# Mutational analysis of a nanobody designed against TrpR YerC/YecD

The target was a TrpR YerC/YecD protein from Oscillospiraceae, and the sequence used may represent a single domain of it. The binding site was a largely helical surface with adjoining loops, where charged side chains lay among leucines and tyrosines. All structures and outcomes described here were predicted by a model, and none was measured experimentally.

Target sequence: MIDRIKDSNTDKLAAGIVCIRTVEEAYRFLSDLCTISEITEMSKRLTAAEMLREGNTYNEIAEKTHLSTATITRVNRALRYGSDGYSMVLDRIGK

Starting nanobody (VHH, 119 residues): QVQLVESGGGLVQAGGSLRLSCAASGSISDIYSDGWYRQAPGKQRELVATIYRSGGTYYADSVKGRFTISRDNAKNTVYLQMNSLKPEDTAVYYCRHRQFGGERVATYWGQGTQVTVSS

Structure prediction before any mutation:
């Protein structure tokens, strides 16, 4: 997966993310880069990953986040078979 | 369904070393991650180190370079090697085991083992 998305442009995006040092800087970058809908969707997926790690059911997650079952399944597959990205971030922010 | 037993805690002088072990038994399934947490009196439990399914690791800033997490899959045992111990490392250390149980992640905690670092 990572090899399929890497190029000079996506490397630049990743470097931009890594240079952010504060929540305020993250909000500034996300608000310029993304629509409100895109930010909301990403935040819901992170919440779903957190809830899955806590043992919540798909129904509980759907009720809290309003994500589709298909999206929740995709998040769960990333947790199970992905690159540990959700896990690493959630651990670092104390969740 | 899964039982975790920590061992290796005790009293040690500052600068010393300890190795914690956490043996898992019972219905072990697809491992999600294993970790070590610690809790000092009157403080919240904090993450010390995690080892992921991929073999990747995470360490809290306060322990980087001093602690090493590892896992022996044949023994279903996770270890925390603690070197250059400081009085502020004094806490009850808990191992946490997470595995997949069907669609959901199941989380198990050990009973805790006391680590006391004297100055």
């Amino acid at each position: 997966m990572i090899d399929r998305i890497k190029d000079s442009n996506t490397d630049k995006l990743a470097a931009g993310i890594v240079c952010i040092r504060t929540v305020e800087e993250a909000y500034r970058f996300l608000s310029d880069l993304c629509t409100i809908s895109e930010i909301t969707e990403m935040s819901k997926r992170l919440t779903a990953a957190e809830m899955l790690r806590e043992g919540n059911t798909y129904n509980e997650i759907a009720e809290k986040t309003h994500l589709s079952t298909a999206t929740i399944t995709r998040v769960n597959r990333a947790l199970r078979y992905g690159s540990d990205g959700y896990s690493m971030v959630l651990d670092r922010i104390g969740k | 369904q899964v039982q975790l037993v920590e061992s290796g805690g005790g009293l040690v002088q500052a600068g010393g070393s300890l190795r914690l072990s956490c043996a898992a038994s019972g219905s072990i399934s697809d491992i999600y991650s294993d970790g070590w947490y610690r809790q000092a009196p009157g403080k919240q439990r904090e993450l010390v180190a995690t080892i992921y399914r991929s073999g990747g690791t995470y360490y809290a800033d306060s322990v980087k370079g001093r602690f090493t997490i590892s896992r022996d899959n044949a023994k279903n045992t996770v270890y925390l090697q603690m070197n250059s111990l400081k009085p502020e490392d004094t806490a009850v250390y808990y191992c946490r085991h997470r595995q997949f149980g069907g669609e959901r992640v199941a989380t198990y905690w050990g009973q805790g083992t006391q680590v006391t670092v004297s100055s």

Residues are numbered sequentially along each chain, without an antibody numbering scheme. Each mutant was made from, and compared with, the best design at that point, termed the parent.

In the starting complex, CDR1 of the binder formed a salt bridge from Asp30 to target Arg80, while its Tyr32 lay against target Arg53 and Leu79. CDR2 mainly faced the target segment from Asp84 to Arg92. In CDR3, Phe100 rested on target Arg80, Glu103 on target Tyr58, and Val105 on target Leu52 and Arg53.

## CDR2 and CDR3 contacts and positions behind the interface

G56S, in CDR2, left predicted affinity about the same and was not retained. The glycine had made no consistent contact with the target, whereas the serine formed a hydrogen bond to target Asp84. A hydroxyl is a natural partner for a carboxylate, but such a bond may do little more than replace those each group makes with water.

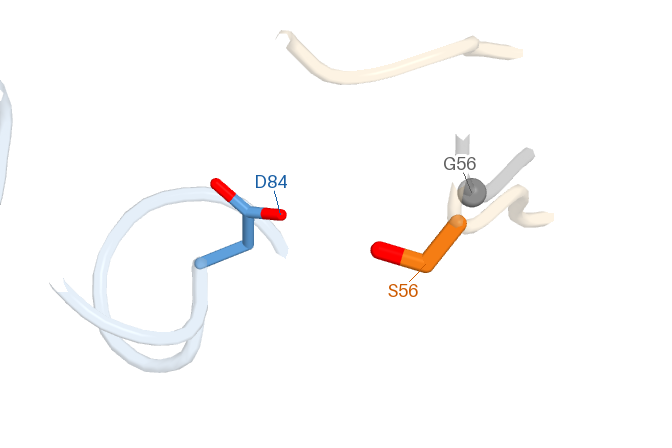
G56S beside target Asp84, with the old side chain in gray, the new one in orange and the target in blue. Here and below, any dashes link polar atoms that lie close in one sampled model; the text goes by what most predictions agree on, which may be fewer bonds.

The CDR3 mutation E103M was predicted to be tolerated, without benefit, and the parent was kept. Like the glutamate, methionine lay against target Tyr58 and hydrogen-bonded through its backbone to target Asn76. Neither contact requires a negative charge, which may explain why the carboxylate was dispensable.

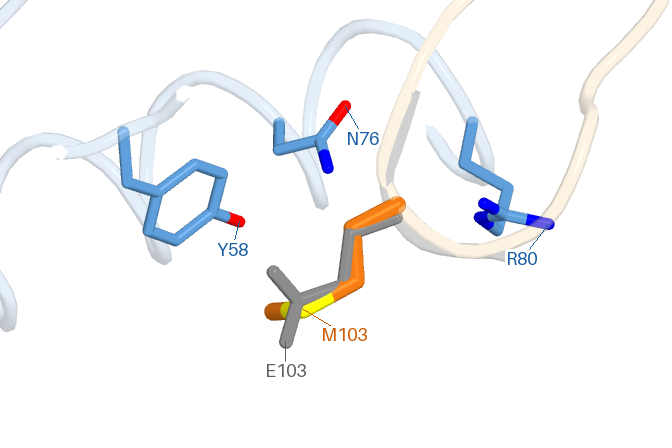
E103M with target Tyr58, Asn76 and Arg80.

The double mutant carrying D34M in CDR1 and A106I in CDR3 ranked higher and became the parent. Neither position was in regular contact with the target before or after mutation, but binder Tyr32 gained a hydrogen bond to target Arg53. The more hydrophobic side chains may have helped to seat the binder's own loops. Because the mutations were made together, the gain could not be assigned to either.

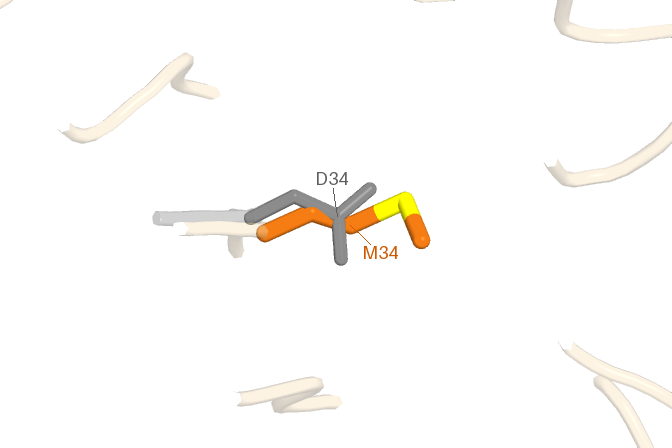
D34M, with no target residue near enough to be drawn.

## The surface around target Leu79, Arg80 and Asp84

Combining F100L and E103N in CDR3 lowered predicted affinity, and both were discarded. Binder Phe100 had contacted target Leu79 and Arg80, but leucine reached only Arg80. Asn103 preserved the contacts with target Tyr58 and Asn76. Elsewhere, the salt bridge from binder Asp30 to target Arg80 and the hydrogen bond from binder Tyr32 to target Arg53 disappeared. Binder Arg96 paired with target Asp91 but also approached the similarly charged target Arg53, and binder Arg104 settled against target Gly55. The contacts suggested position 100 as the cause, although this mutant could not separate the two mutations.

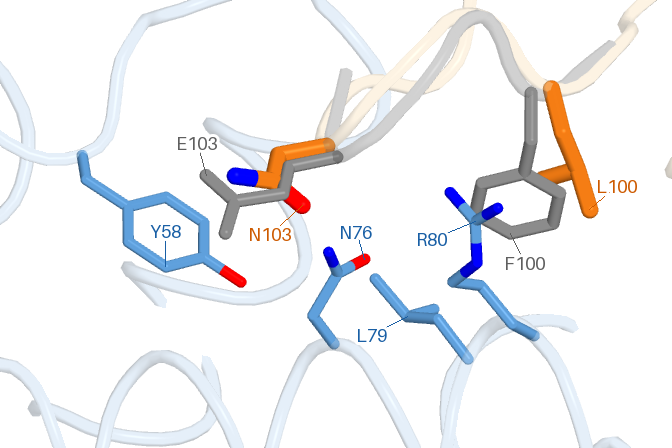
F100L and E103N with target Tyr58, Asn76, Leu79 and Arg80.

S54R, in CDR2, ranked level with the parent and was not carried forward. The serine had hydrogen-bonded to target Asp84. Arginine lay along that residue, bonded to it through the main chain, and added a hydrogen bond to the backbone of target Gly82. The cost of ordering a long, flexible side chain may have offset the added contact.

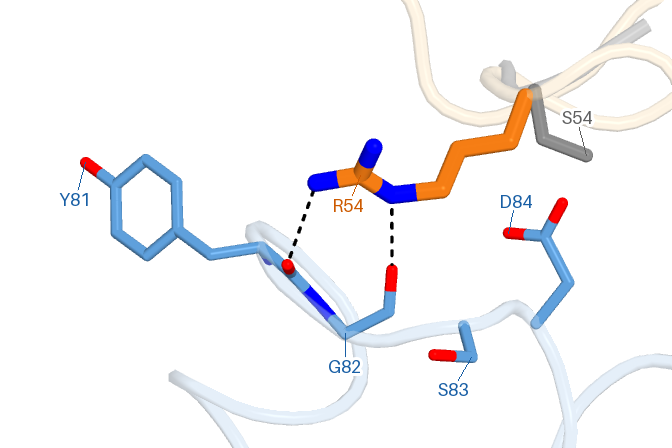
S54R with target Tyr81, Gly82, Ser83 and Asp84.

The CDR1 mutant Y32K was less likely to bind, by the model, and was set aside. Tyrosine had packed against target Arg53 and Leu79 while hydrogen-bonding to target Arg53 and Ser87. Lysine kept the Leu79 and Ser87 contacts, bonded to the Leu79 backbone and formed a salt bridge with target Asp84, but no longer engaged Arg53. Binder Arg96 and Arg98 also gained salt bridges to target Asp91, and binder Tyr52 met target Met88. These additions evidently did not compensate, suggesting that an aromatic ring against target Arg53 was worth more than extra charge pairs.

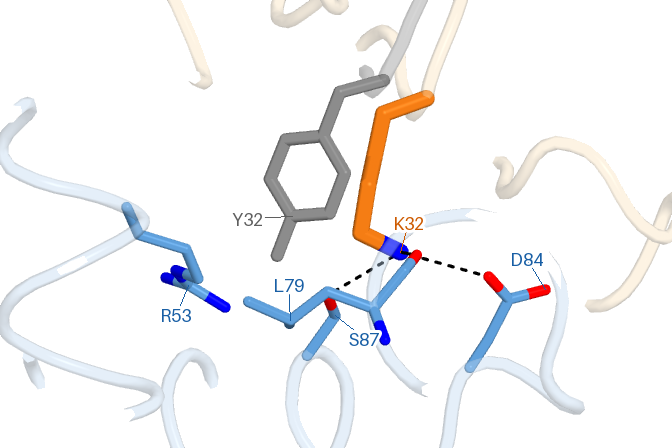
Y32K with target Arg53, Leu79, Asp84 and Ser87.

## The CDR3 flank and the CDR2 turn

E103H and I106L together made no appreciable difference to predicted affinity, so the parent stood. Histidine reproduced the packing against target Tyr58 and the backbone hydrogen bond to target Asn76. Leucine at binder position 106, like isoleucine, had no persistent target contact. The unchanged contacts were consistent with the neutral result.

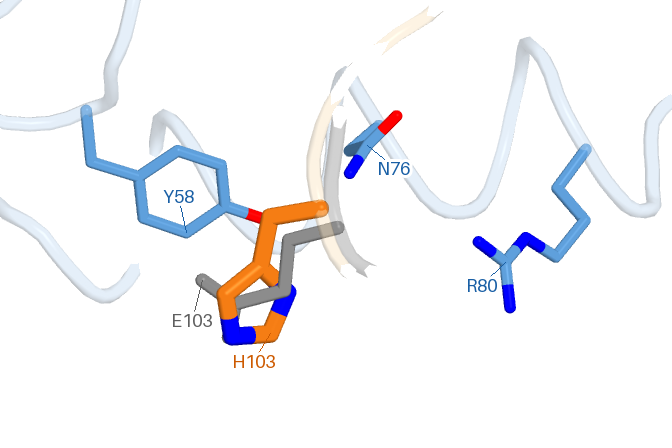
E103H with target Tyr58, Asn76 and Arg80.

V105I, in CDR3, was predicted to be advantageous and was incorporated into the parent. Both valine and isoleucine sat against target Leu52 and Arg53. A leucine and the aliphatic stem of an arginine offer a nonpolar surface, and isoleucine, larger by one carbon, probably covered it more fully without needing any new partner.

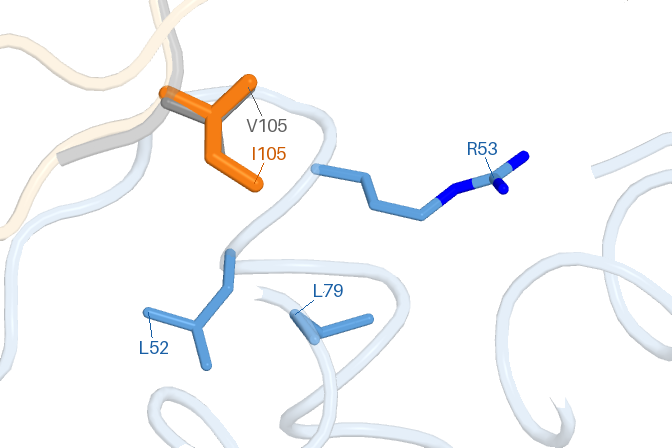
V105I with target Leu52, Arg53 and Leu79.

With G56N in CDR2, predicted affinity was higher, and this mutant became the parent. The glycine had only grazed target Asp84, whereas asparagine hydrogen-bonded to it, alongside binder Ser54. In CDR3, binder Arg98 also came to lie against target Arg53 and bonded to its backbone. Serine at position 56 had reached Asp84 without benefit in an earlier parent, so a hydrogen bond alone seemed an insufficient explanation. The geometry of the amide, the new Arg98 contacts or the different parent may have mattered.

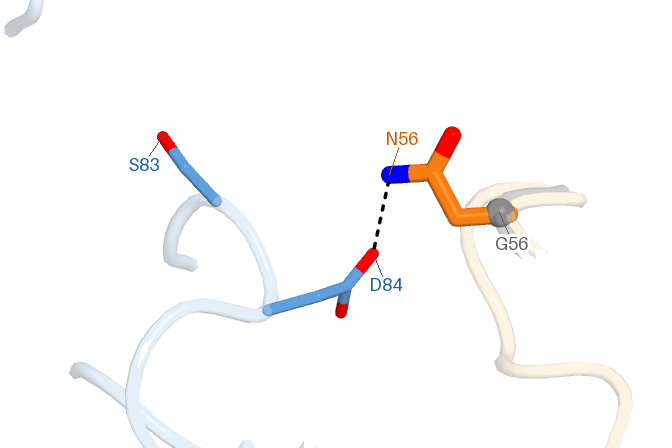
G56N with target Ser83 and Asp84.

## The interface rim and the CDR3 contact with target Arg80

T107Y, near the end of CDR3, ranked lower and was dropped. Threonine had made glancing contact with target Arg53, and tyrosine made equally marginal contact with target Glu54. These contacts did not explain the decline.

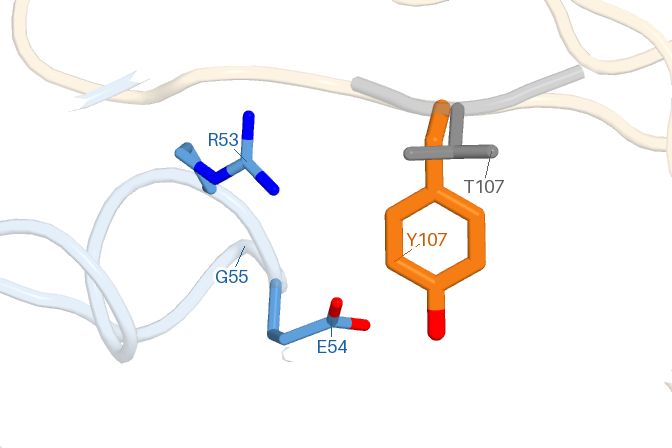
T107Y with target Arg53, Glu54 and Gly55.

The CDR2 mutant Y58T was about as likely to bind as the parent, by the model, and did not replace it. Binder Tyr58 had rested on target Asp91 and Arg92, while the smaller threonine only brushed these residues and target Met88. That this packing could be given up suggested it contributed little.

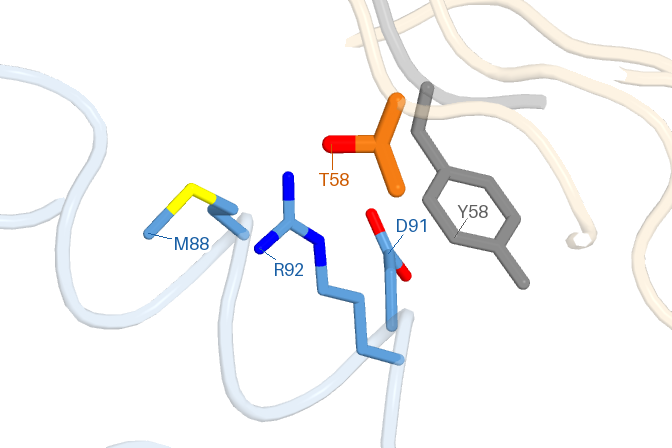
Binder Y58T with target Met88, Asp91 and Arg92.

F100L on its own was predicted to be severely damaging and was rejected. Leucine still contacted target Arg80, and the backbone of binder Glu103 gained a hydrogen bond to that residue. However, binder Asp30 lost its salt bridge to target Arg80, binder Tyr32 its hydrogen bond to target Arg53, and binder Arg104 its packing against target Thr57. A flat aromatic ring can stack with a guanidinium group in a way that leucine cannot, so Phe100 may have held Arg80 in place and steadied neighboring contacts. The same CDR1 bonds had been lost when F100L was paired with E103N, supporting this reading.

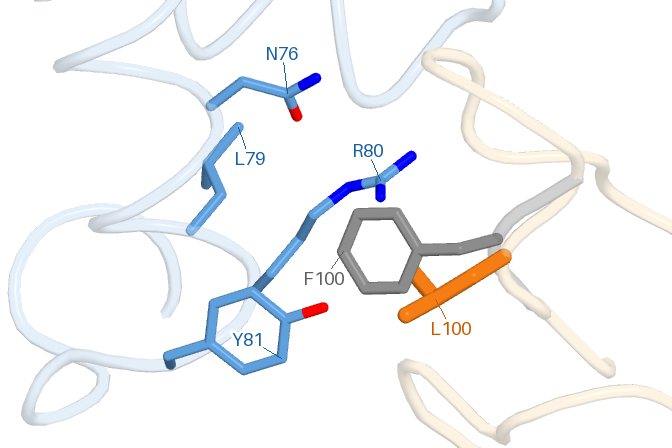
F100L with target Asn76, Leu79, Arg80 and Tyr81.

## Contacts near target Tyr58, Arg92 and Tyr81

E103I gave lower predicted affinity, and the parent was retained. Isoleucine maintained both the packing against target Tyr58 and the backbone hydrogen bond to target Asn76, so the contacts offered no explanation. One possibility was that its particular combination of bulk and branching near the backbone fitted the CDR3 loop poorly.

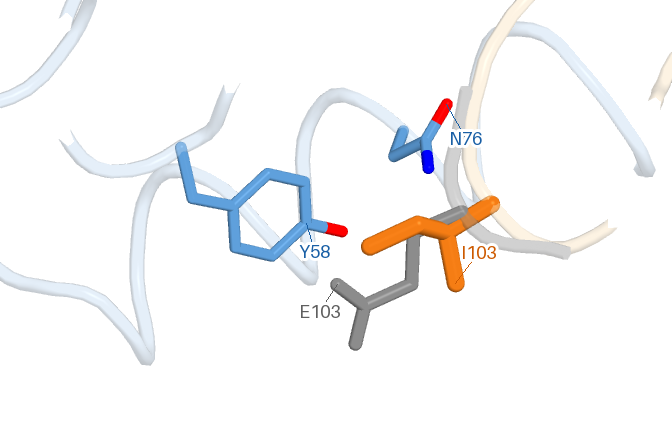
E103I with target Tyr58 and Asn76.

Y58F, in CDR2, was predicted to be neutral and was not adopted. Phenylalanine lay against target Asp91 and Arg92 just as tyrosine had. Together with the threonine mutant, this suggested that neither the hydroxyl nor the ring of binder Tyr58 was essential.

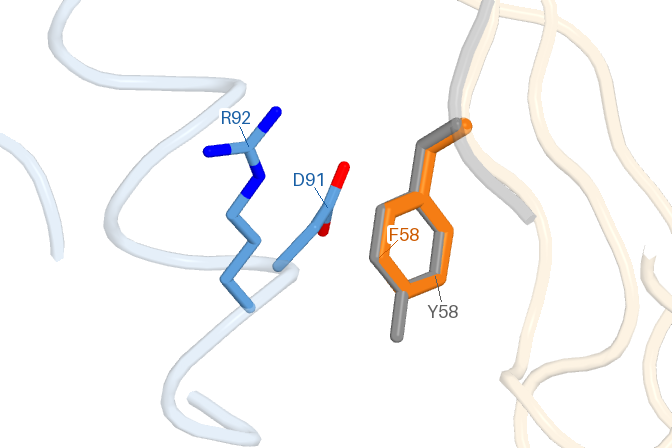
Binder Y58F with target Asp91 and Arg92.

The E103Q mutant ranked alongside the parent, which remained in place. Glutamine has nearly the shape of glutamate without its charge, and it made the same contacts with target Tyr58 and Asn76. As with methionine, the result argued against an electrostatic role for this CDR3 position.

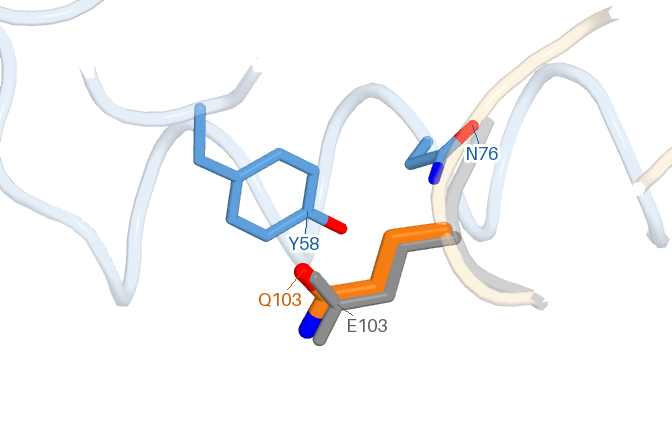
E103Q with target Tyr58 and Asn76.

E103T was predicted to be tolerated but brought no gain and was not kept. Threonine preserved the contacts with target Tyr58 and Asn76, and binder Arg53 additionally met target Tyr81. Since threonine also branches at its beta carbon, branching alone could not account for the isoleucine result.

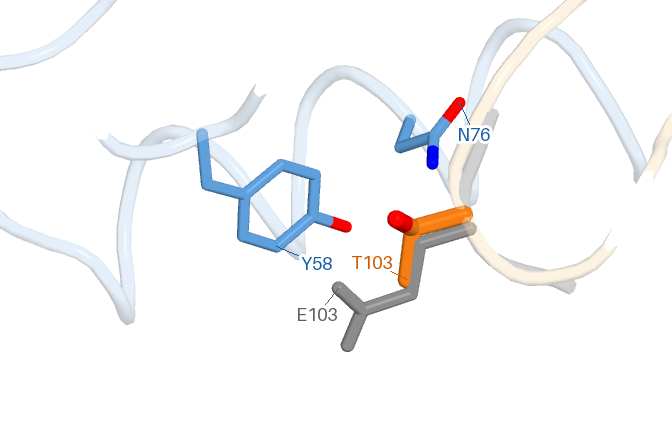
E103T with target Tyr58 and Asn76.

R53H, in CDR2, left predicted affinity essentially unchanged, and the parent stood. Binder Arg53 had hydrogen-bonded to the backbone of target Arg80 while placing its positive charge near that residue's own. Histidine gave up both interactions and lay against target Tyr81 instead. Relief of repulsion and the new ring contact may have roughly balanced the lost bond.

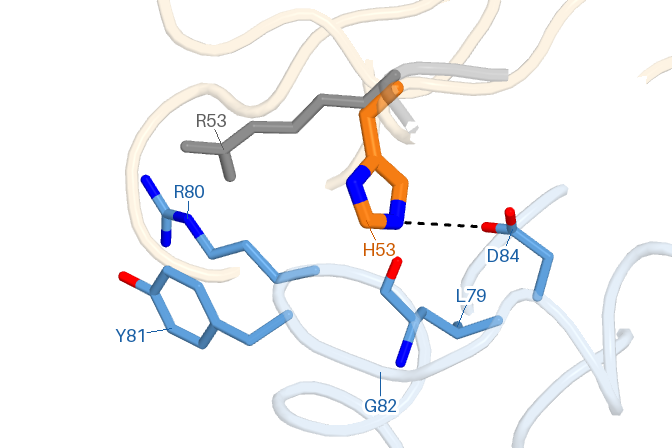
Binder R53H with target Leu79, Arg80, Tyr81, Gly82 and Asp84.

## The complete interface

The best design overall carried D34M, G56N, V105I and A106I. It ranked far higher than the starting nanobody, and its interface was predicted with confidence.

Final sequence: QVQLVESGGGLVQAGGSLRLSCAASGSISDIYSMGWYRQAPGKQRELVATIYRSGNTYYADSVKGRFTISRDNAKNTVYLQMNSLKPEDTAVYYCRHRQFGGERIITYWGQGTQVTVSS

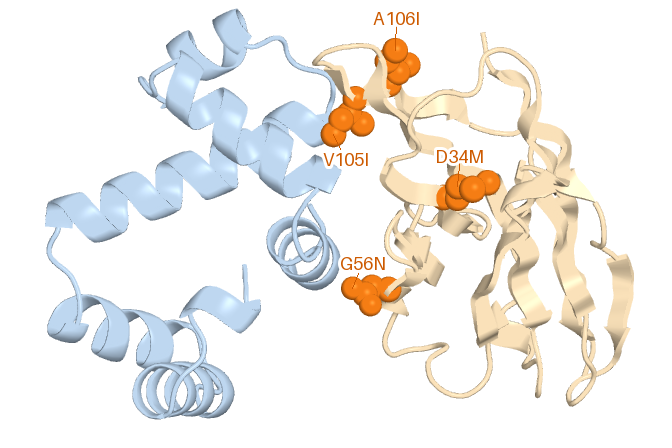
The final complex, with the target in pale blue, the binder in pale orange and the side chains that differ from the start as orange spheres.

The predictions favored a binder that met the target's arginines with aromatic rings: Phe100 against target Arg80, which also paired with binder Asp30, and Tyr32 against target Arg53 and Leu79. They preferred isoleucine to valine at binder position 105, over target Leu52 and Arg53, and asparagine at position 56, facing target Asp84. The hydrophobic binder residues Met34 and Ile106 were favored as a pair, despite lacking steady target contact. Binder Leu47, Tyr52, Arg98 and Arg104 also contacted the target but, like Asp30, were never mutated.

Binder positions 53, 54 and 58 accepted the substitutions tried, and position 103 did not need its charge. The changes to avoid, by the model, were leucine at binder position 100 above all, along with lysine at 32, isoleucine at 103 and tyrosine at 107. On this surface, the predictions favored keeping the aromatic contacts with target Arg53 and Arg80 over exchanging them for additional salt bridges or hydrogen bonds.